# Substitutions in a minibinder against an EthD family reductase

The target was an EthD family reductase from the Rhodococcus erythropolis group.

Target sequence: MIKLVSMWRHNPELGAQMSDEHYFQRHTPMALSLLSEIPGFLKYTQNSVVAHSVHRENSPEPEERDPEFHTMLELYFTDEDAVNQLFSKPEMARLFDDHPNFQDYQADPSMSVYIVRERVALERGIDGSLMIPTSSNSIPGRSEPV

Starting binder sequence: MKDMEEIYKKFQELANNNSSDEELRDFLIKIYDEADFEDKKEEKIFKFNLFGLLFLVFIQKRLS

Modelled complex:
Amino acid sequence: MIKLVSMWRHNPELGAQMSDEHYFQRHTPMALSLLSEIPGFLKYTQNSVVAHSVHRENSPEPEERDPEFHTMLELYFTDEDAVNQLFSKPEMARLFDDHPNFQDYQADPSMSVYIVRERVALERGIDGSLMIPTSSNSIPGRSEPV
Amino acid sequence: MKDMEEIYKKFQELANNNSSDEELRDFLIKIYDEADFEDKKEEKIFKFNLFGLLFLVFIQKRLS
Repeated sequence: MIKLVSMWRHNPELGAQMSDEHYFQRHTPMALSLLSEIPGFLKYTQNSVVAHSVHRENSPEPEERDPEFHTMLELYFTDEDAVNQLFSKPEMARLFDDHPNFQDYQADPSMSVYIVRERVALERGIDGSLMIPTSSNSIPGRSEPV
Repeated sequence: MKDMEEIYKKFQELANNNSSDEELRDFLIKIYDEADFEDKKEEKIFKFNLFGLLFLVFIQKRLS
């Protein structure tokens, strides 16, 4: 199993509300259409940052900060072939062409992608029972920011 | 301007033919240098989108 994690800041020209509106209402349907064609696609999560608090050495109180990113997605795939099938679609260029409508394309870095190995240490099933899931996937490499 | 889907197909063709990372970057730079922009905002958007596609191709290569 391979997990991709990507995060970005809102487009400052649009602000938070209009960036999120475009992402969820315009961009996401295009992404879902492509992902639905990939048999090895497993899950797509969209995460909005609600707070960023940091601990400073020699400070008893946490510091509240402007978030480093506003939105983070997670994409789950069965293997590398599933990721390659998605990225091989020419329509991926349409998704990237749309990013300036909700991302801060002038930021440095403007967007980051991480290839992640997830290990679930403990999980509660829907019946309420606790279990330790088994993971067999390893992450073949890492990505660098653009 | 150019059709970003067509540019991406060219990238993938070059990558599939075992072109080096430098050859892929050189192709992007040529596309960028040949483009004509009405203003600086259009240029920044085009650059962002163009190098984003290169980023996708490099991820594919790392996973292969």

All structures and binding effects described here were computed predictions, not measurements.

## Glu5Tyr

Binder Glu5, in helix 1, lay against target Pro90 and formed a salt bridge with Arg94. All told, the mutant was predicted to bind about as well as the starting design and was not kept. Tyrosine touched target Pro90, Glu91 and Arg94, so ring packing may have offset the lost charge pair.

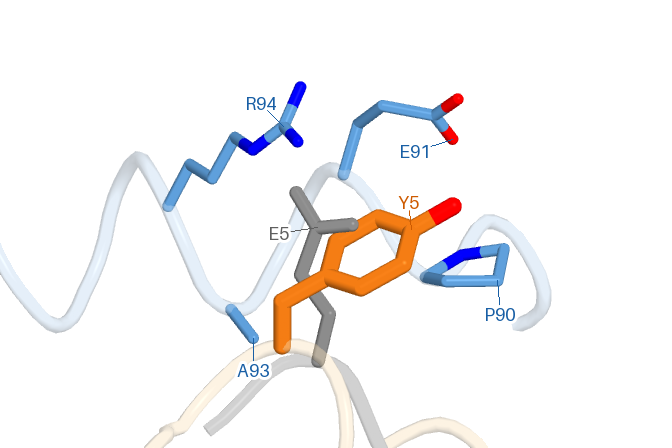
Glu5Tyr, with the old side chain gray, the new one orange, and target Pro90, Glu91 and Arg94 blue. Dashes in these pictures mark polar contacts in a single prediction; the discussion ignores those that don't recur across predictions.

## Leu53Ser

Binder Leu53, in helix 3, rested on target Ala93 and Phe96. The substitution compromised predicted affinity. No reliable bound structure emerged, but small, polar serine probably left this hydrophobic patch poorly covered.

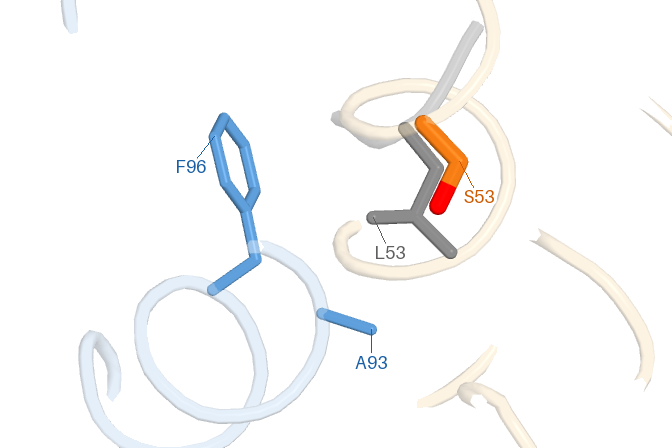
Leu53Ser beside target Ala93 and Phe96.

## Gly52Phe and Leu53Asp

Binder Gly52 grazed target Phe96, while Leu53 covered Ala93 and Phe96. Following both substitutions, the binder was expected to bind less tightly. Its placement was uncertain. A charge against the hydrophobic patch or crowding by the new ring could have been responsible.

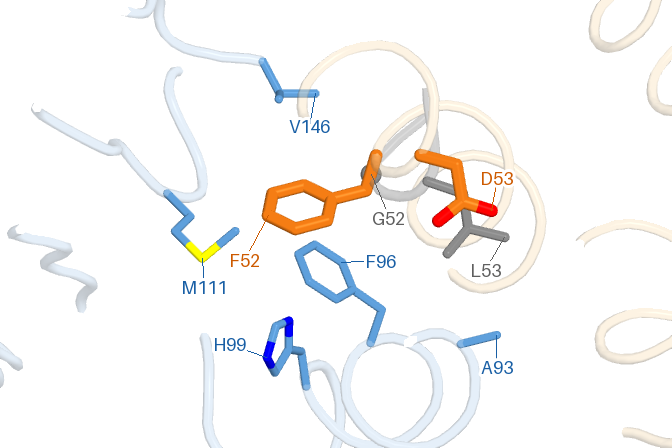
Gly52Phe and Leu53Asp laid onto the earlier design's pose, near target Ala93, Phe96 and His99.

## Asn49His

Binder Asn49 hydrogen-bonded to target Asp97. Modelled binding went down with histidine. The complex could not be predicted with confidence, though the bulkier ring may have been unable to reproduce the amide's bond.

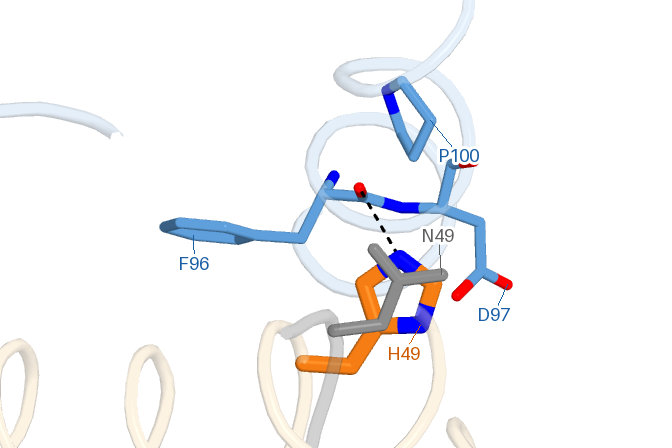
Asn49His with target Phe96, Asp97 and Pro100.

## Phe55Tyr and Leu56Phe

Binder Phe55 touched target Val113, and binder Leu56 sat against Phe87, Met92 and Phe96. Overall, the mutant was predicted to bind more weakly. Its contacts were unresolved. Both side chains grew, suggesting crowding, but neither could be blamed individually.

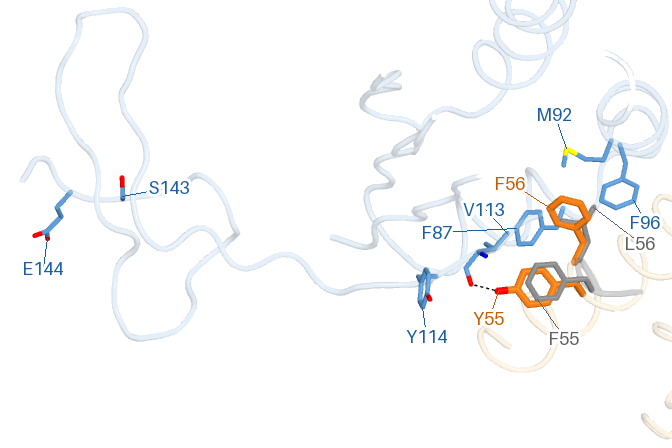
Phe55Tyr and Leu56Phe among target Phe87, Met92, Phe96 and Val113.

## Lys44Met

Binder Lys44 lay along target Tyr105 and Gln106, hydrogen-bonding to the latter. The substitution reduced computed affinity. No dependable pose was found. Methionine is similarly long but lacks the charged amine, so a lost polar interaction was a plausible cause.

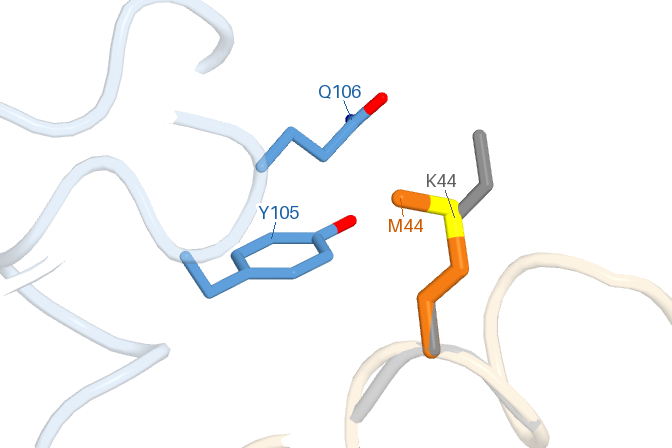
Lys44Met beside target Tyr105 and Gln106.

## Gln60Asn

Binder Gln60 contacted target Phe87 and hydrogen-bonded to Ser88. Following Gln60Asn, the binder was predicted to hold the target less tightly. The bound arrangement was unclear, but a side chain one carbon shorter may have fallen short of its partners.

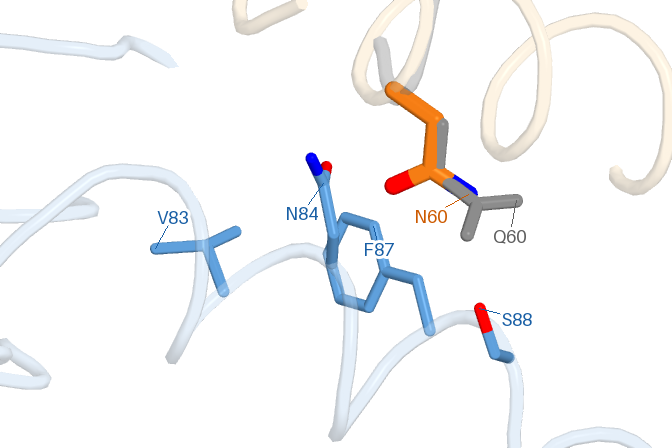
Gln60Asn near target Asn84, Phe87 and Ser88.

## Asn49Asp

This substitution replaced the binder amide that bonded to target Asp97 with a carboxylate. Predicted binding went down, leaving the starting sequence as the best design so far. There was no trustworthy model of the contacts, but aspartate lacks the amide's hydrogen-bond donor and probably repelled Asp97.

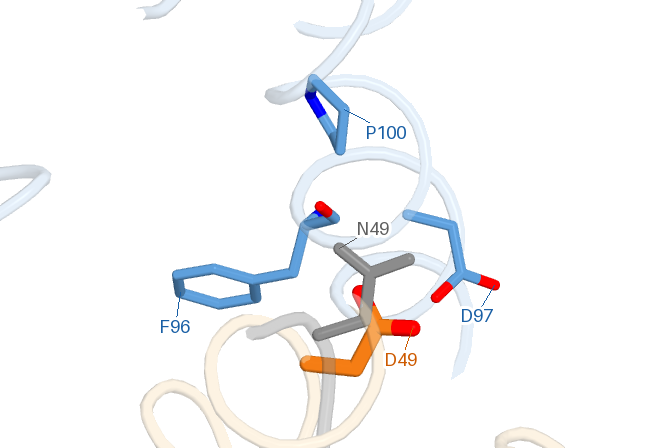
Asn49Asp with target Phe96, Asp97 and Pro100.

## Gly52Gln

Binder Gly52, having no side chain, only brushed target Phe96. All told, the mutant was predicted to bind far more strongly and became the best design so far.

Glutamine lay against target Phe96 and hydrogen-bonded to its backbone and to His99. It apparently filled unused space while satisfying polar groups there. Elsewhere, binder Met4, Tyr8 and Phe58 gained contacts with target Asp97, Phe96 and Ile115, respectively, although some packing was lost, including that of binder Leu53 on target Ala93.

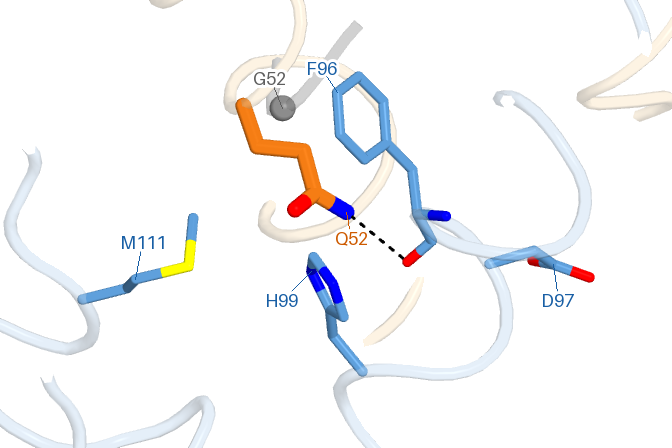
Gly52Gln beside target Phe96, His99 and Met111.

## Phe48Met

Binder Phe48 nestled among target His99, Pro100, Tyr105 and Ser110. The substitution severely compromised predicted affinity relative to the Gln52 design. The mutant could not be placed reliably. Flexible methionine was probably a poor replacement for a flat aromatic face among the target's rings.

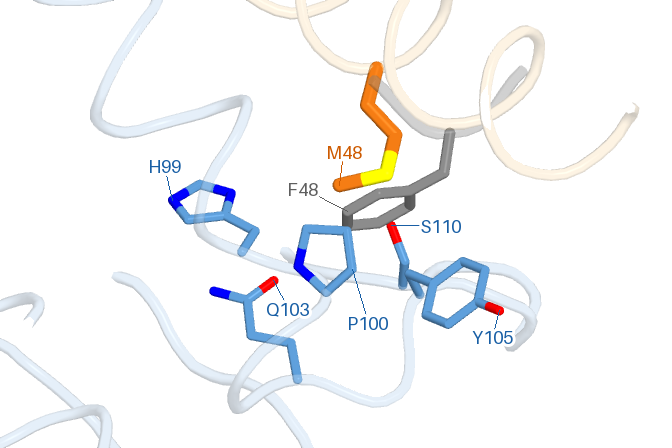
Phe48Met among target His99, Pro100, Tyr105 and Ser110.

## Gln52Met

Binder Gln52 touched target Phe96 and hydrogen-bonded to its backbone and to His99. Following Gln52Met, the binder was expected to bind far less tightly. No convincing complex emerged. Because methionine is about the size of glutamine, the result suggested that the amide's hydrogen bonds mattered beyond simply filling space.

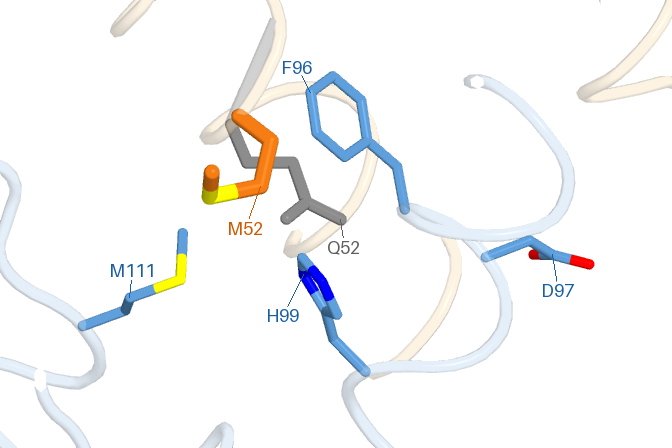
Gln52Met laid onto the earlier design's pose, near target Phe96 and His99.

## Met4Leu and Leu56Ile

Binder Met4 touched target Asp97, and binder Leu56 rested on Phe87 and Phe96. Predicted binding went up, and both substitutions were carried forward with Gln52.

Binder Leu4 reached target Ala93 and Phe96 as well as Asp97, while Ile56 retained both phenylalanine contacts. Binder Gln60 gained a hydrogen bond to target Asn84, and binder Ile59 met the target's own Leu4. The altered branching may have improved the fit, but the substitutions' effects could not be separated.

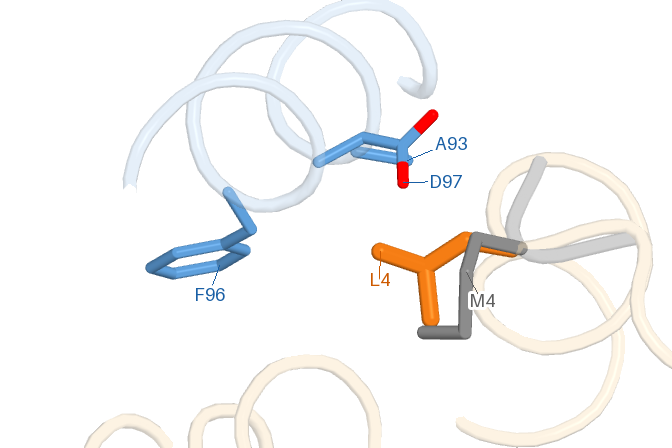
Met4Leu beside target Ala93, Phe96 and Asp97.

## Leu53Met

Binder Leu53 now contacted only target Phe96. The substitution boosted predicted affinity, and this mutant became the best design so far. Methionine touched the same ring. In binder helix 1, Glu5 gained packing against target Pro90 and Arg94, and Tyr8 against Phe87, while binder Leu4 left Ala93 and Phe96. A flexible side chain that stayed hydrophobic may have let the helices settle differently.

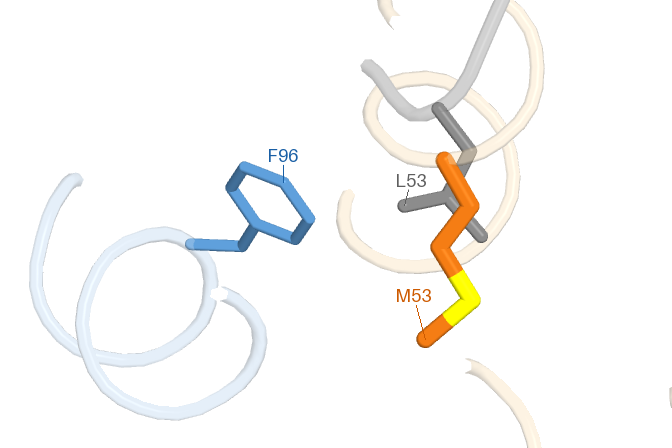
Leu53Met next to target Phe96.

## Gln12Leu and Phe48Met

Binder Gln12 hydrogen-bonded to target Ser88, and binder Phe48 lay against His99, Pro100 and Tyr105. Altogether, the mutant was predicted to bind far more weakly. Leu12 touched Ser88 without bonding, Met48 lost His99, and binder Gln52 lost its bond to the target backbone. Given its earlier effect alone, Phe48Met could have explained the drop, leaving the role of Gln12Leu unknown.

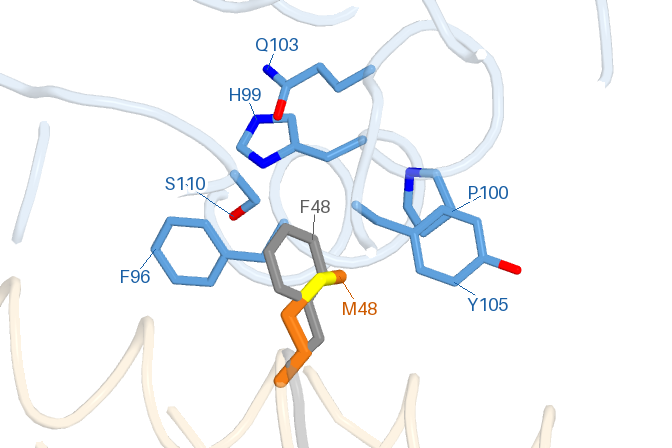
Phe48Met with target Phe96, His99, Pro100 and Tyr105.

## Asn49Gln

Binder Asn49 now hydrogen-bonded to both the side chain and backbone of target Asp97. The substitution sharply reduced computed affinity. Glutamine bonded to the backbone of target Phe96 instead. Together with the histidine and aspartate mutants, this suggested that engaging Asp97 required both an amide and asparagine's short reach.

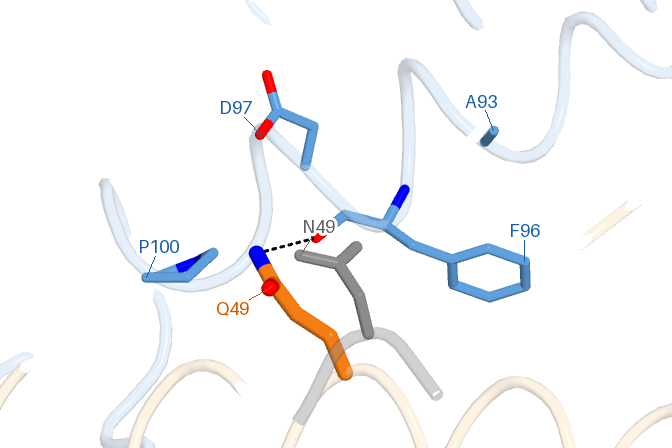
Asn49Gln near target Phe96 and Asp97.

## Leu14Met and Phe55Gln

Binder Leu14 had no persistent target contact, while Phe55 rested on target Val113. Following these substitutions, the binder was predicted to bind less tightly. Met14 likewise made no lasting contact. Gln55 still touched Val113 and bonded to the backbone of target Met111, but binder Gln12 and Gln60 lost their hydrogen bonds. Reduced hydrophobic surface at position 55 or altered packing within the binder might have outweighed the new bond.

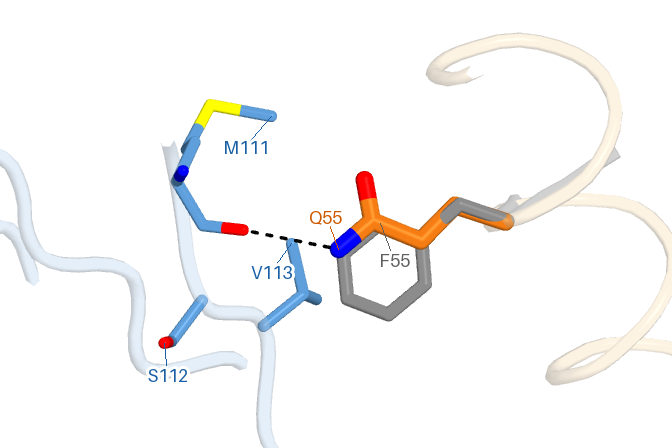
Phe55Gln beside target Met111, Ser112 and Val113.

## Gln60Met

Binder Gln60 hydrogen-bonded to target Asn84 and touched Phe87. Modelled binding went down with methionine. The new side chain reached both residues but made no hydrogen bond. Since asparagine had also fared worse, this position seemed to need length and polarity together.

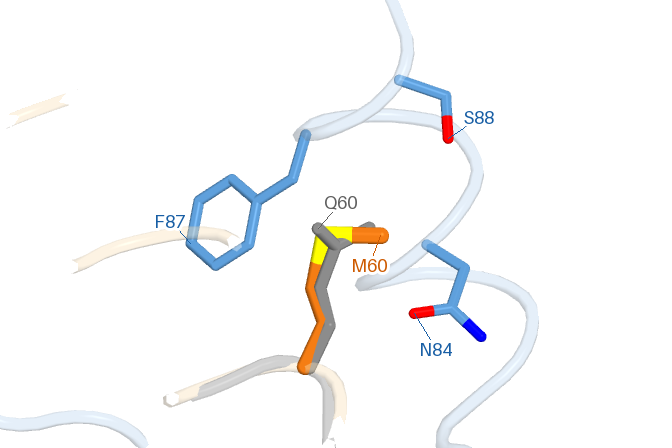
Gln60Met with target Asn84, Phe87 and Ser88.

## Ile59Leu

Binder Ile59 sat against target Val113. All told, the mutant was predicted to bind much like the best design so far, and Ile59 was retained. Leucine made the same contact and nothing else changed, suggesting that either branching pattern fitted.

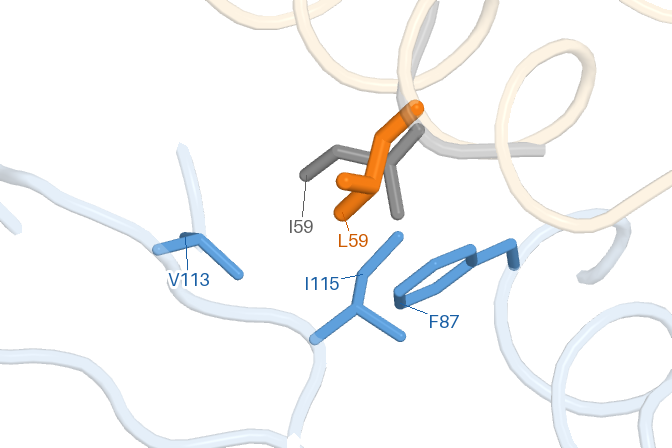
Ile59Leu among target Phe87, Val113 and Ile115.

## Glu42Asp and Phe48Met

Binder Glu42 did not consistently touch the target, whereas Phe48 contacted target His99, Pro100 and Tyr105. The pair greatly compromised predicted affinity. Asp42 formed no stable contact, and Met48 again lost His99. As in the other mutants carrying Phe48Met, removal of the ring was the likely cause.

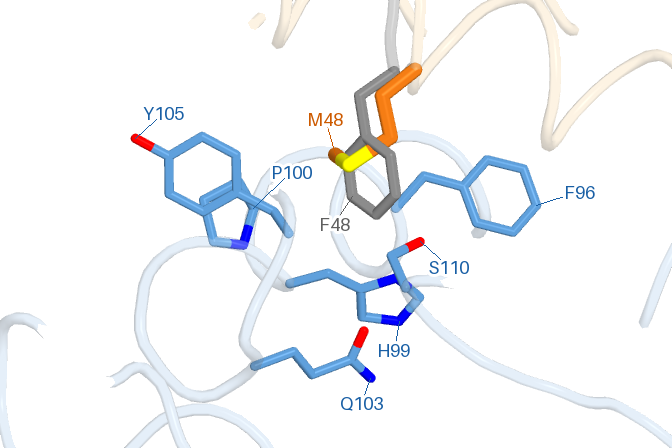
Phe48Met near target His99, Pro100 and Tyr105.

## The final design

The best design overall carried Met4Leu, Gly52Gln, Leu53Met and Leu56Ile. It was predicted to bind far better than the starting design, with a confidently modelled interface.

Final binder sequence: MKDLEEIYKKFQELANNNSSDEELRDFLIKIYDEADFEDKKEEKIFKFNLFQMLFIVFIQKRLS

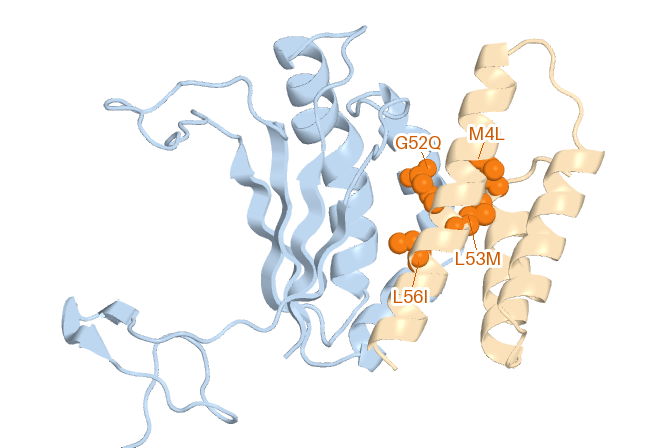
The whole final complex, with the target pale blue, the binder pale orange and the side chains that differ from the start as orange spheres.

## What the predictions favored

Binder helix 3 carried most of the interface. The predictions favored an aromatic ring at position 48, against target His99, Pro100 and Tyr105. They also favored amides of particular lengths: Asn49 for target Asp97, Gln52 for His99 and the Phe96 backbone, and Gln60 for Asn84. Gln52 brought the largest predicted gain.

Hydrophobic binder residues surrounded these bonds, with Met53 on target Phe96, Ile56 on Phe87 and Phe96, and Phe55 and either isoleucine or leucine at 59 on Val113. Ile56 was favored together with binder Leu4. In helix 1, position 5 tolerated glutamate or tyrosine, while Tyr8 made broad contacts around target Phe87 and Pro90 but was never varied.

The predictions argued against methionine at binder positions 44, 48, 52 and 60, against resizing or charging Asn49, against shortening Gln60, and against a small polar residue at 53. Changes to Phe55 also looked unfavorable, although they were tested only alongside other substitutions.